The target was a rhodanese-related sulfurtransferase from Actinomycetes, or possibly one domain of it. Its site, approached here by a nanobody, consisted mainly of a helical stretch, the loop following it and a second loop nearby.

Target sequence: MSDELPTIGRDELSDDAVILDVRADDQWSAGHAPGAVHIPFERLQARLIDLPTTPGPLPVTCGGGTKAGRAVAILRENGVDAVEIKGGMRGWKADGRPLVS

Starting nanobody: EVKLVESGGGLVQPGGSLRLSCAASGRIDDSYRVGWYRQTPGKQRDLVAGILDGGLLVYGDSVKGRFTISRDNTKNTVYLQMNSLKPEDTAVYYCAAIYHYPGSPGPTDYWGQGTQVTVSS

In silico complex, binder last:
Amino acid sequence: MSDELPTIGRDELSDDAVILDVRADDQWSAGHAPGAVHIPFERLQARLIDLPTTPGPLPVTCGGGTKAGRAVAILRENGVDAVEIKGGMRGWKADGRPLVS
Amino acid sequence: EVKLVESGGGLVQPGGSLRLSCAASGRIDDSYRVGWYRQTPGKQRDLVAGILDGGLLVYGDSVKGRFTISRDNTKNTVYLQMNSLKPEDTAVYYCAAIYHYPGSPGPTDYWGQGTQVTVSS
């Protein structure tokens, strides 16, 4: 995996920004960003038509591991402009940002 | 609202070809994402091919290079050309049209009733 994949800082996103959350169902249900759309990582290729629409690159989050970067690679390979949200949902929570369920 | 009707399914030998058509009752222009899904019993529907925003074409990994999606907005029709068919392509194929508002968390989805494709020797 290239370490040149694009990222975006959490401070560049509003609390209700439209983002893609690729975490497992249980992590999503336990709390997610208010503007997030959920497609579990393992279903991403099969649900590309369900991607949210954003004016710029689609911001992608996971729990804080490697899934978001891997998801961005898949999306870009399919021609979808996407960026990884640095620090993931762990960072979002540490920042004290809103969560919904 | 939009109603979708699939046609062109049937029984075909391995290595054969089929062309599926999806006629829409309402106008589906470039503001709609369109696609084909397939489903085997007991499994979720998987994207086979789609035309996303800006005309971006996407395909499922198992059909890439063998299937081609296209649309004809003047005929209000979406097509799926299926070549080099294999037994594992056997499924019910569904046409879908998806209207996304920019910034909306939820799409409006329209689905056809499905057409059976069976690939068997």

Nothing was measured: all structures and effects on binding were computed predictions. Numbering is sequential along each chain and follows no antibody scheme.

In the starting model, binder Arg33, Tyr37, Leu47, Leu52 and Ile98 surrounded target Ile49. Arg33 also hydrogen-bonded to target Thr53 and the backbone of Ile49 and Leu51, while binder Asp46 formed a salt bridge with target Arg43. Each variant was made from the best design so far, called the parent sequence, and compared with it.

## Variant 1

Once p.Arg33Lys + p.Gly35Glu + p.Tyr59Ser + p.Ile98Val was introduced, the nanobody became a much weaker predicted binder. Binder positions 33, 35 and 98 had all bordered target Ile49, so reduced packing and a new charge beside that nonpolar side chain may have hurt. No reliable pose emerged to show the new contacts.

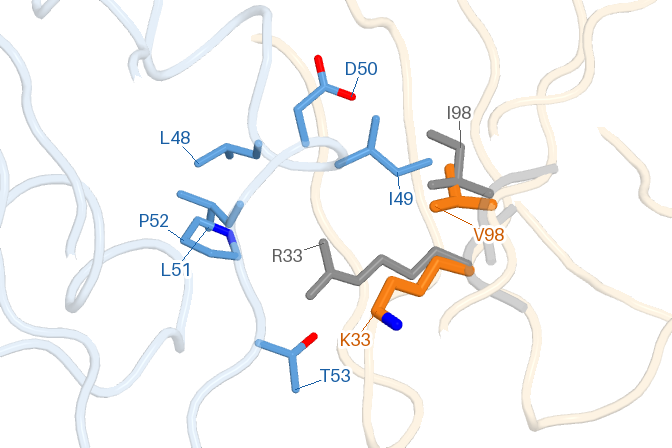
Mutations p.Arg33Lys + p.Ile98Val are overlaid on the parent pose near target Ile49 and Leu51, with old side chains gray, new ones orange and target residues blue. Dashes in these pictures mark polar contacts in a single prediction; the description keeps to bonds found in a majority of the models.

## Variant 2

In the prediction, p.Tyr59Pro + p.Gly103Pro rendered the binder less sticky toward the target. Binder Tyr59 had hydrogen-bonded through its backbone to target Gln45, while Gly103 only grazed target Val18 and Thr53. Proline restricts the backbone and lacks an amide hydrogen, which might have disturbed that bond, but the new pose was uncertain.

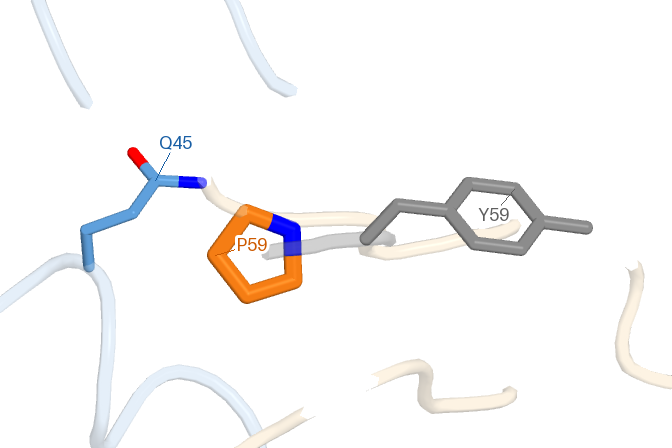
Mutation p.Tyr59Pro is overlaid on the parent pose beside target Gln45.

## Variant 3

The p.Tyr32Asp + p.Arg33Lys variant was predicted to engage the target less strongly than the parent sequence did. Binder position 32 made no steady contact in either form. Lys33 kept most of arginine's contacts but lost the hydrogen bond to the target Ile49 backbone, perhaps because a single amine cannot span acceptors as a guanidinium group can. New packing of binder Asp53 against target Thr53 evidently did not compensate.

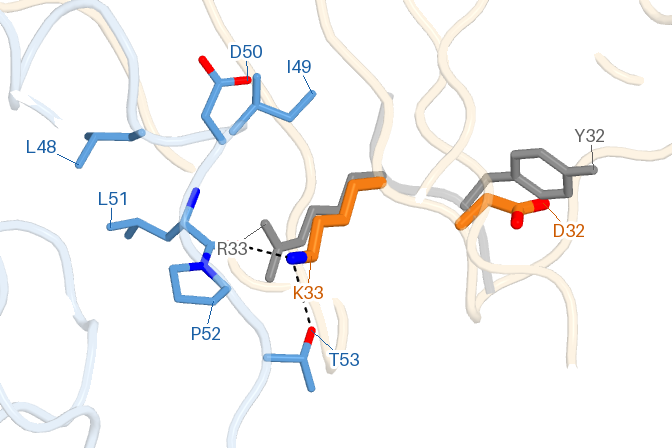
Mutations p.Tyr32Asp + p.Arg33Lys appear with target Leu48 through Thr53.

## Variant 4

Once p.Ser31Asp + p.Arg33His + p.Asp53Asn was introduced, the nanobody became a much tighter predicted binder, and this became the parent sequence. In CDR1, His33 kept the packing against target Ile49 and the bond to the Leu51 backbone, while position 31 still made no steady contact. In CDR2, Asn53 hydrogen-bonded to target Thr53, which aspartate had only brushed.

Elsewhere, binder Tyr37 gained packing against target Arg47, and binder His100 met target Pro52 and formed a backbone-to-backbone bond with Thr53. A compact ring and a neutral amide may have let the target loop settle closer, though no mutation could be credited alone.

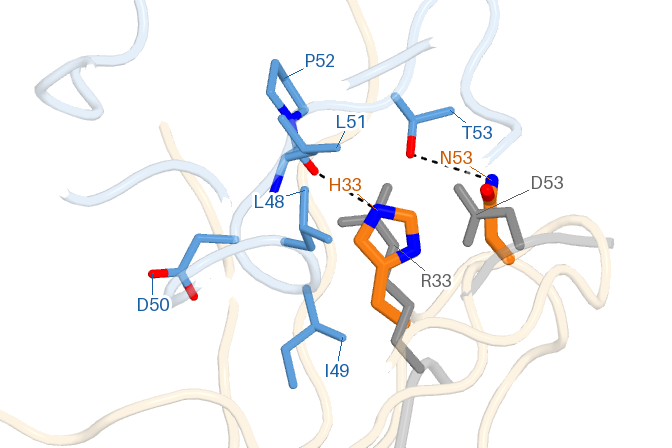
Mutations p.Arg33His + p.Asp53Asn appear with target Leu48 through Thr53.

## Variant 5

As modelled, p.Leu56Arg + p.Ile98Trp + p.His100Phe rendered the binder far less sticky. Binder Leu56 had rested against target Gly79 and Val80, Ile98 against Ile49, and His100 against Val37 and Pro52. Charge and extra bulk plausibly suited these largely nonpolar contacts poorly, although the variant could not be placed reliably.

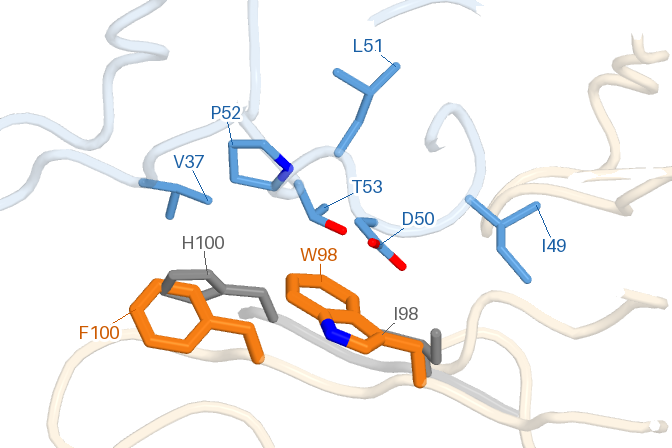
Mutations p.Ile98Trp + p.His100Phe appear with target Val37, Ile49 and Pro52.

## Variant 6

The p.Ile98Phe + p.His100Glu + p.Pro102Met variant was predicted to engage the target far less strongly than the parent sequence did. These CDR3 positions had touched target Ile49, Pro52 and Val18, respectively. No dependable pose remained, but crowding at Ile49 or a carboxylate against Pro52 could have contributed.

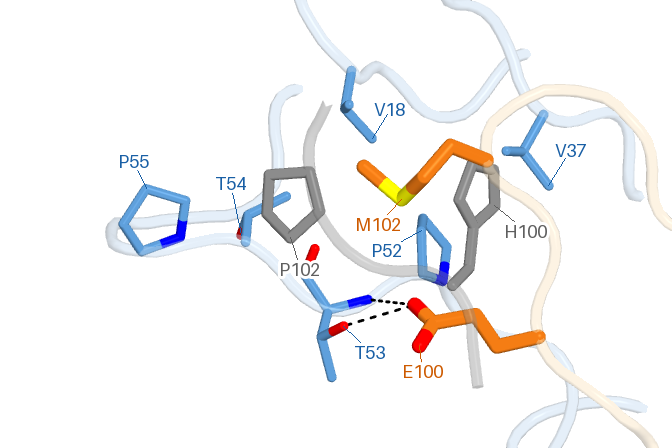
Mutations p.His100Glu + p.Pro102Met appear with target Val18, Val37 and Pro52.

## Variant 7

Once p.Gly35Leu + p.Leu56Phe + p.Val58Ile + p.Tyr59Ile was introduced, predicted binding became much weaker. Binder Gly35 had lain beside target Ile49, Leu56 against Gly79 and Val80, and Val58 against Leu48. All three grew, suggesting limited room for hydrophobic bulk, though their new contacts were unresolved.

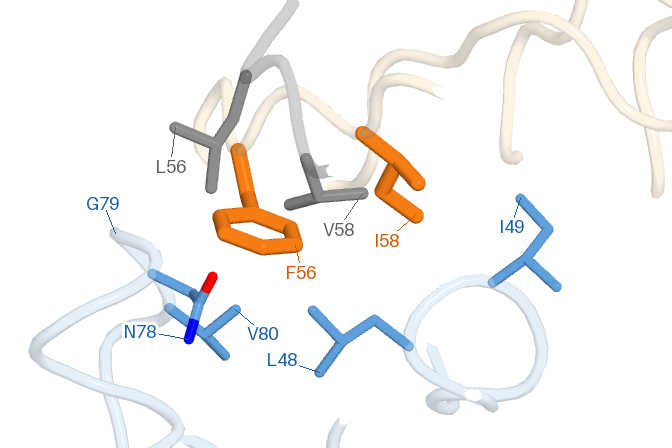
Mutations p.Leu56Phe + p.Val58Ile appear with target Leu48, Gly79 and Val80.

## Variant 8

In the calculation, p.His33Lys + p.Asn53Asp rendered the binder far less sticky. Lys33 still contacted target Ile49 and Leu51, and Asp53 both bonded to and packed against target Thr53. The losses lay elsewhere: binder Tyr37 lost its packing with target Arg47 and its hydrogen bond to Asp50, and binder His100 left target Pro52. The mutated pair may therefore have mattered by positioning neighbours.

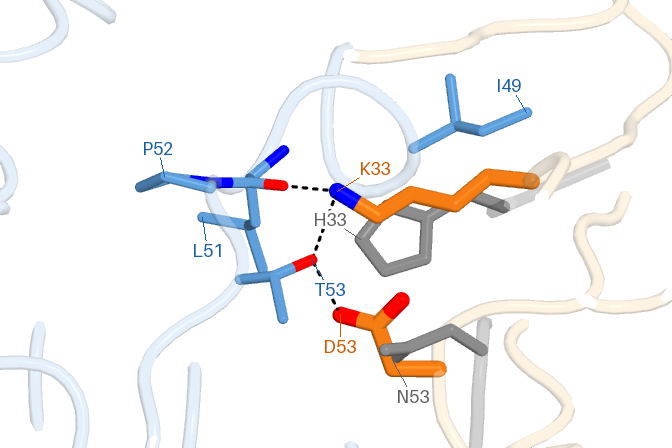
Mutations p.His33Lys + p.Asn53Asp appear with target Ile49, Leu51 and Thr53.

## Variant 9

The p.Gly50Pro + p.His100Pro variant was computed to engage the target far less strongly than the parent sequence did. Binder Gly50 had skimmed target Ile49, and His100 had paired its backbone with that of target Thr53. Proline could have distorted either segment, but there was no trustworthy pose to confirm it.

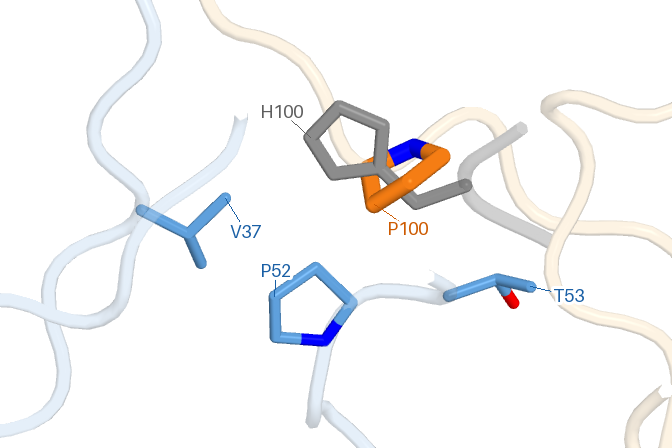
Mutation p.His100Pro appears with target Val37, Pro52 and Thr53.

## Variant 10

Once p.Val34Trp + p.Val58Tyr + p.Tyr59Gln + p.Tyr101Arg was introduced, the nanobody became a much weaker predicted binder. Binder Val34 and Tyr101 had made only glancing contacts, whereas Val58 had packed against target Leu48 and Tyr59 had bonded to Gln45. The pose became uncertain, possibly because large aromatic rings did not fit where valines had.

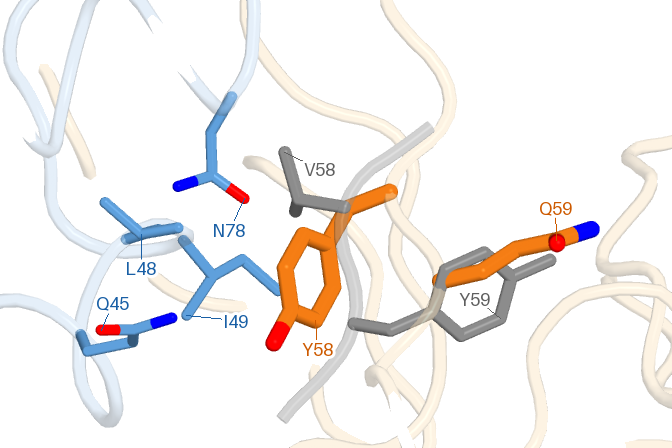
Mutations p.Val58Tyr + p.Tyr59Gln appear with target Gln45 and Leu48.

## Variant 11

In the model, p.His33Phe + p.Tyr101Trp rendered the binder far less sticky. Phenylalanine lacks the ring nitrogens with which binder His33 could bond to the target Leu51 backbone. That offered one explanation, but the pose was unresolved, and enlarging binder Tyr101, which had scarcely reached target Thr53, might also have hurt.

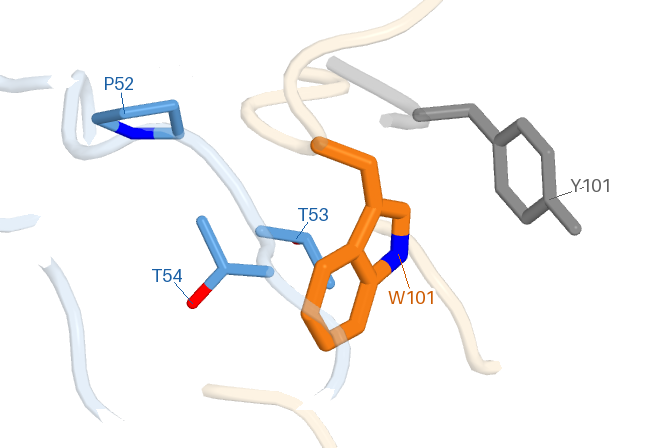
Mutation p.Tyr101Trp is overlaid on the parent pose near target Pro52, Thr53 and Thr54.

## Variant 12

The p.Asp31Asn + p.Gly50Lys + p.Asn53Leu + p.Tyr59Thr variant was predicted to engage the target far less strongly than the parent sequence did. Leucine's side chain could not replace binder Asn53's hydrogen bond to target Thr53, and Lys50 brought length and charge near target Ile49. Without a reliable pose, both explanations remained tentative.

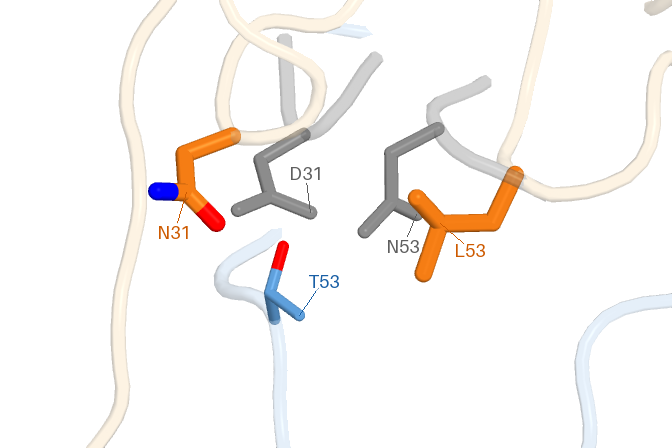
Mutations p.Asp31Asn + p.Asn53Leu are overlaid on the parent pose with target Thr53.

## Variant 13

Once p.Ile98Phe + p.Pro102His was introduced, computed binding became much weaker. Binder Ile98 had packed against target Ile49, and Pro102 against target Val18 and Thr53. The new contacts could not be established, but another loss involving Phe98 suggested that a ring fitted poorly beside Ile49.

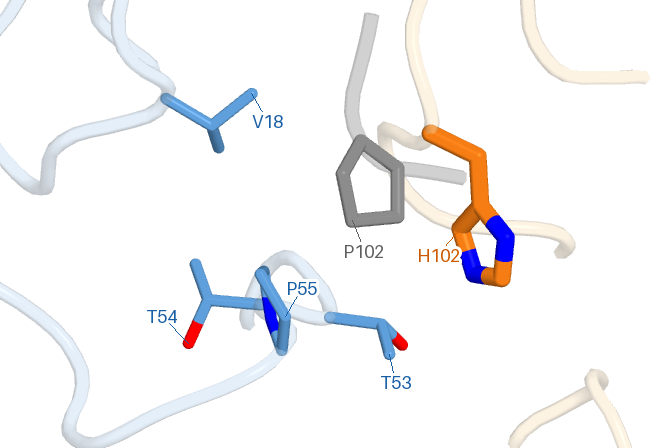
Mutation p.Pro102His is overlaid on the parent pose near target Val18 and Thr53.

## Variant 14

In the prediction, p.Tyr59Phe + p.Pro102Leu rendered the binder stickier, and both mutations entered the parent sequence. Phe59 kept the bond to target Gln45, which used the binder backbone and needed no hydroxyl. Leu102 retained target Val18 and exchanged Thr53 for Val37, plausibly a better match for its nonpolar side chain. The pair prevailed even though binder Tyr37 lost its packing against target Arg47.

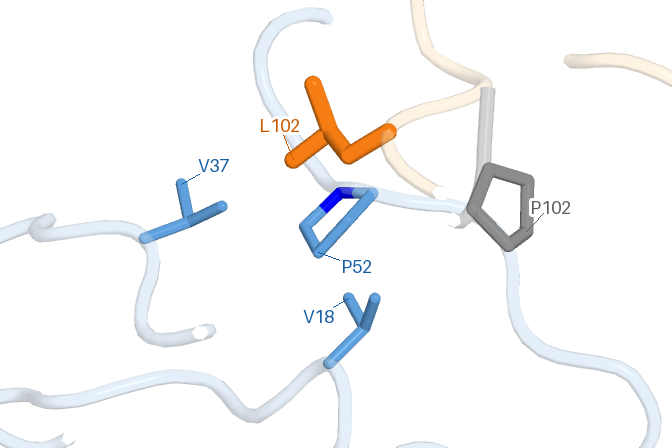
Mutation p.Pro102Leu appears near target Val18, Val37 and Pro52, with the old binder overlaid on the new pose.

## Variant 15

The p.Leu56Glu + p.Ile98Val variant was predicted to engage the target far less strongly than the parent sequence did. Glutamate put a charge where binder Leu56 had covered target Gly79 and Val80, and valine trimmed a side chain touching target Ile49. Either could have undermined nonpolar packing, though no dependable pose emerged.

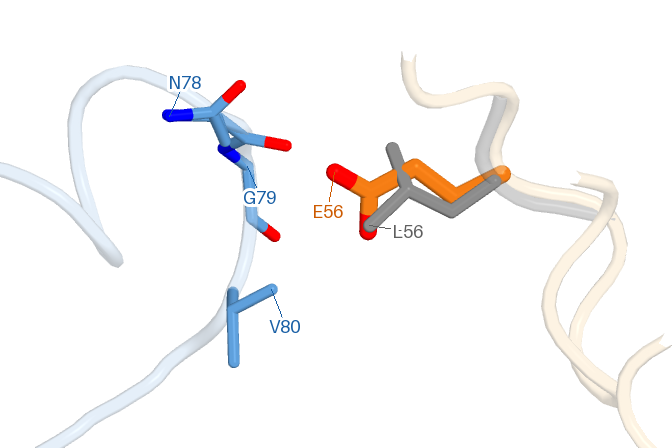
Mutation p.Leu56Glu is overlaid on the parent pose near target Asn78, Gly79 and Val80.

## Variant 16

Once p.Leu57Ile + p.Leu102Pro + p.Gly106Asp + p.Pro107Ser was introduced, the nanobody became a tighter predicted binder, and this became the parent sequence. Binder positions 57, 106 and 107 had no steady target contact before or after, and the restored Pro102 gave up target Val18 and Val37, merely brushing Thr53.

The gain may instead have come from loop rearrangement. Binder Pro105 reached target Gly35, and Asn53 regained its bond to target Thr53. Binder His100 lost its backbone pairing with Thr53 but, in this model, bonded to the target backbone at Ile49 and Leu51.

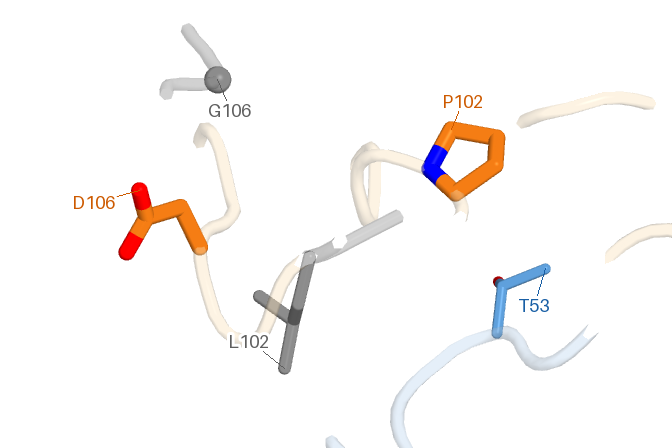
Mutations p.Leu102Pro + p.Gly106Asp appear with target Thr53, the old binder overlaid on the new pose.

## Variant 17

As modelled, p.Gly50Met + p.Ile98Leu + p.His100Gly + p.Pro105Leu rendered the binder far less sticky. Glycine removed the side chain of binder His100, which had lain against target Asp50, Leu51 and Pro52. The other mutations altered positions beside target Ile49 and Gly35, and the uncertain pose left the cause open.

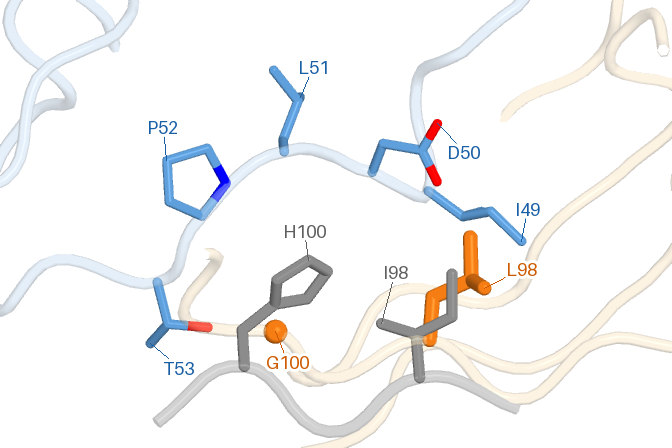
Mutations p.Ile98Leu + p.His100Gly are overlaid on the parent pose with target Ile49 through Thr53.

## Variant 18

The p.His33Lys + p.Phe59Tyr variant was computed to engage the target far less strongly than the parent sequence did. Both positions kept their contacts, but binder His100 lost its bond to the target Ile49 backbone. As in variant 8, Lys33 may have unsettled His100, although the contacts only partly explained so large a loss.

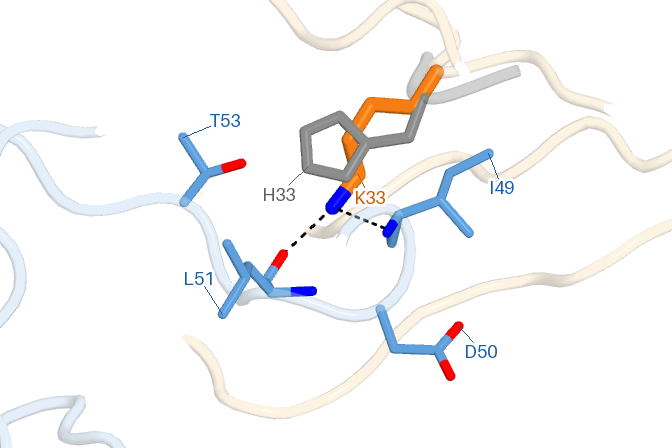
Mutation p.His33Lys appears with target Ile49, Asp50, Leu51 and Thr53.

## Variant 19

Once p.Gly35Asp + p.Gly50Ala + p.Leu56Ile + p.Pro105Met was introduced, predicted binding became much weaker. Both binder glycines had bordered target Ile49, where their lack of side chains may have left necessary space. Binder Leu56 and Pro105 had also supplied packing, against target Val80 and Gly35 respectively, and no reliable pose distinguished these possibilities.

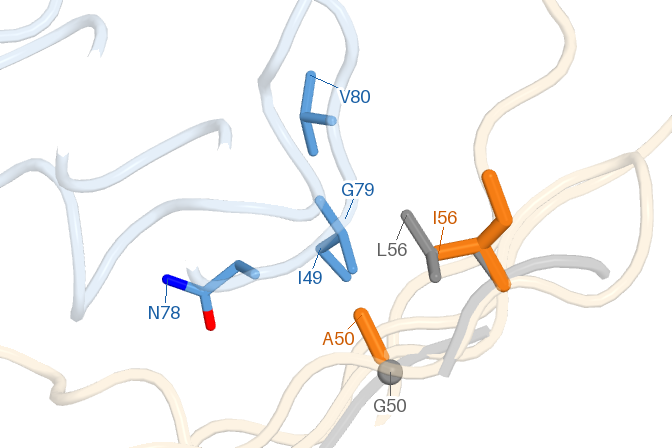
Mutations p.Gly50Ala + p.Leu56Ile are overlaid on the parent pose near target Ile49, Gly79 and Val80.

## What the predictions favored

Variant 16 was the best design overall, with far better predicted binding than the start. It carried p.Ser31Asp + p.Arg33His + p.Asp53Asn + p.Leu57Ile + p.Tyr59Phe + p.Gly106Asp + p.Pro107Ser, and its interface was modelled with confidence.

Final nanobody: EVKLVESGGGLVQPGGSLRLSCAASGRIDDDYHVGWYRQTPGKQRDLVAGILNGGLIVFGDSVKGRFTISRDNTKNTVYLQMNSLKPEDTAVYYCAAIYHYPGSPDSTDYWGQGTQVTVSS

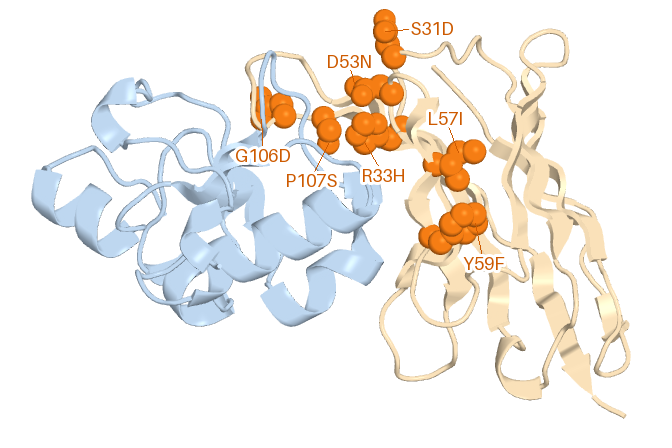
The final complex shows the target in pale blue and the binder in pale orange, with side chains that differ from the start as orange spheres.

The predictions favored a close-fitting, largely nonpolar enclosure for target Ile49, built from binder His33, Tyr37, Leu47, Leu52 and Ile98, with glycines at 35 and 50 apparently leaving room. Modest aliphatic side chains extended it: binder Val58 against target Leu48, and Leu56 against Gly79 and Val80. Binder framework residues 44 to 47, never mutated, held target Arg43 and Ala46 through hydrogen bonds and a salt bridge.

Along target Ile49 to Thr53, the predictions favored compact hydrogen-bonding side chains: histidine at binder positions 33 and 100, and asparagine at 53. Either tyrosine or phenylalanine at binder position 59 supported the backbone bond to target Gln45, and both proline and leucine at 102 appeared in improved designs.

In the binder, the predictions argued against lysine at 33, any tested side chain at 35 or 50, charge at 56, extra bulk at 58, and the tested replacements of Ile98 or His100. Because every variant combined mutations, these preferences were inferences from recurring patterns, with no single substitution isolated.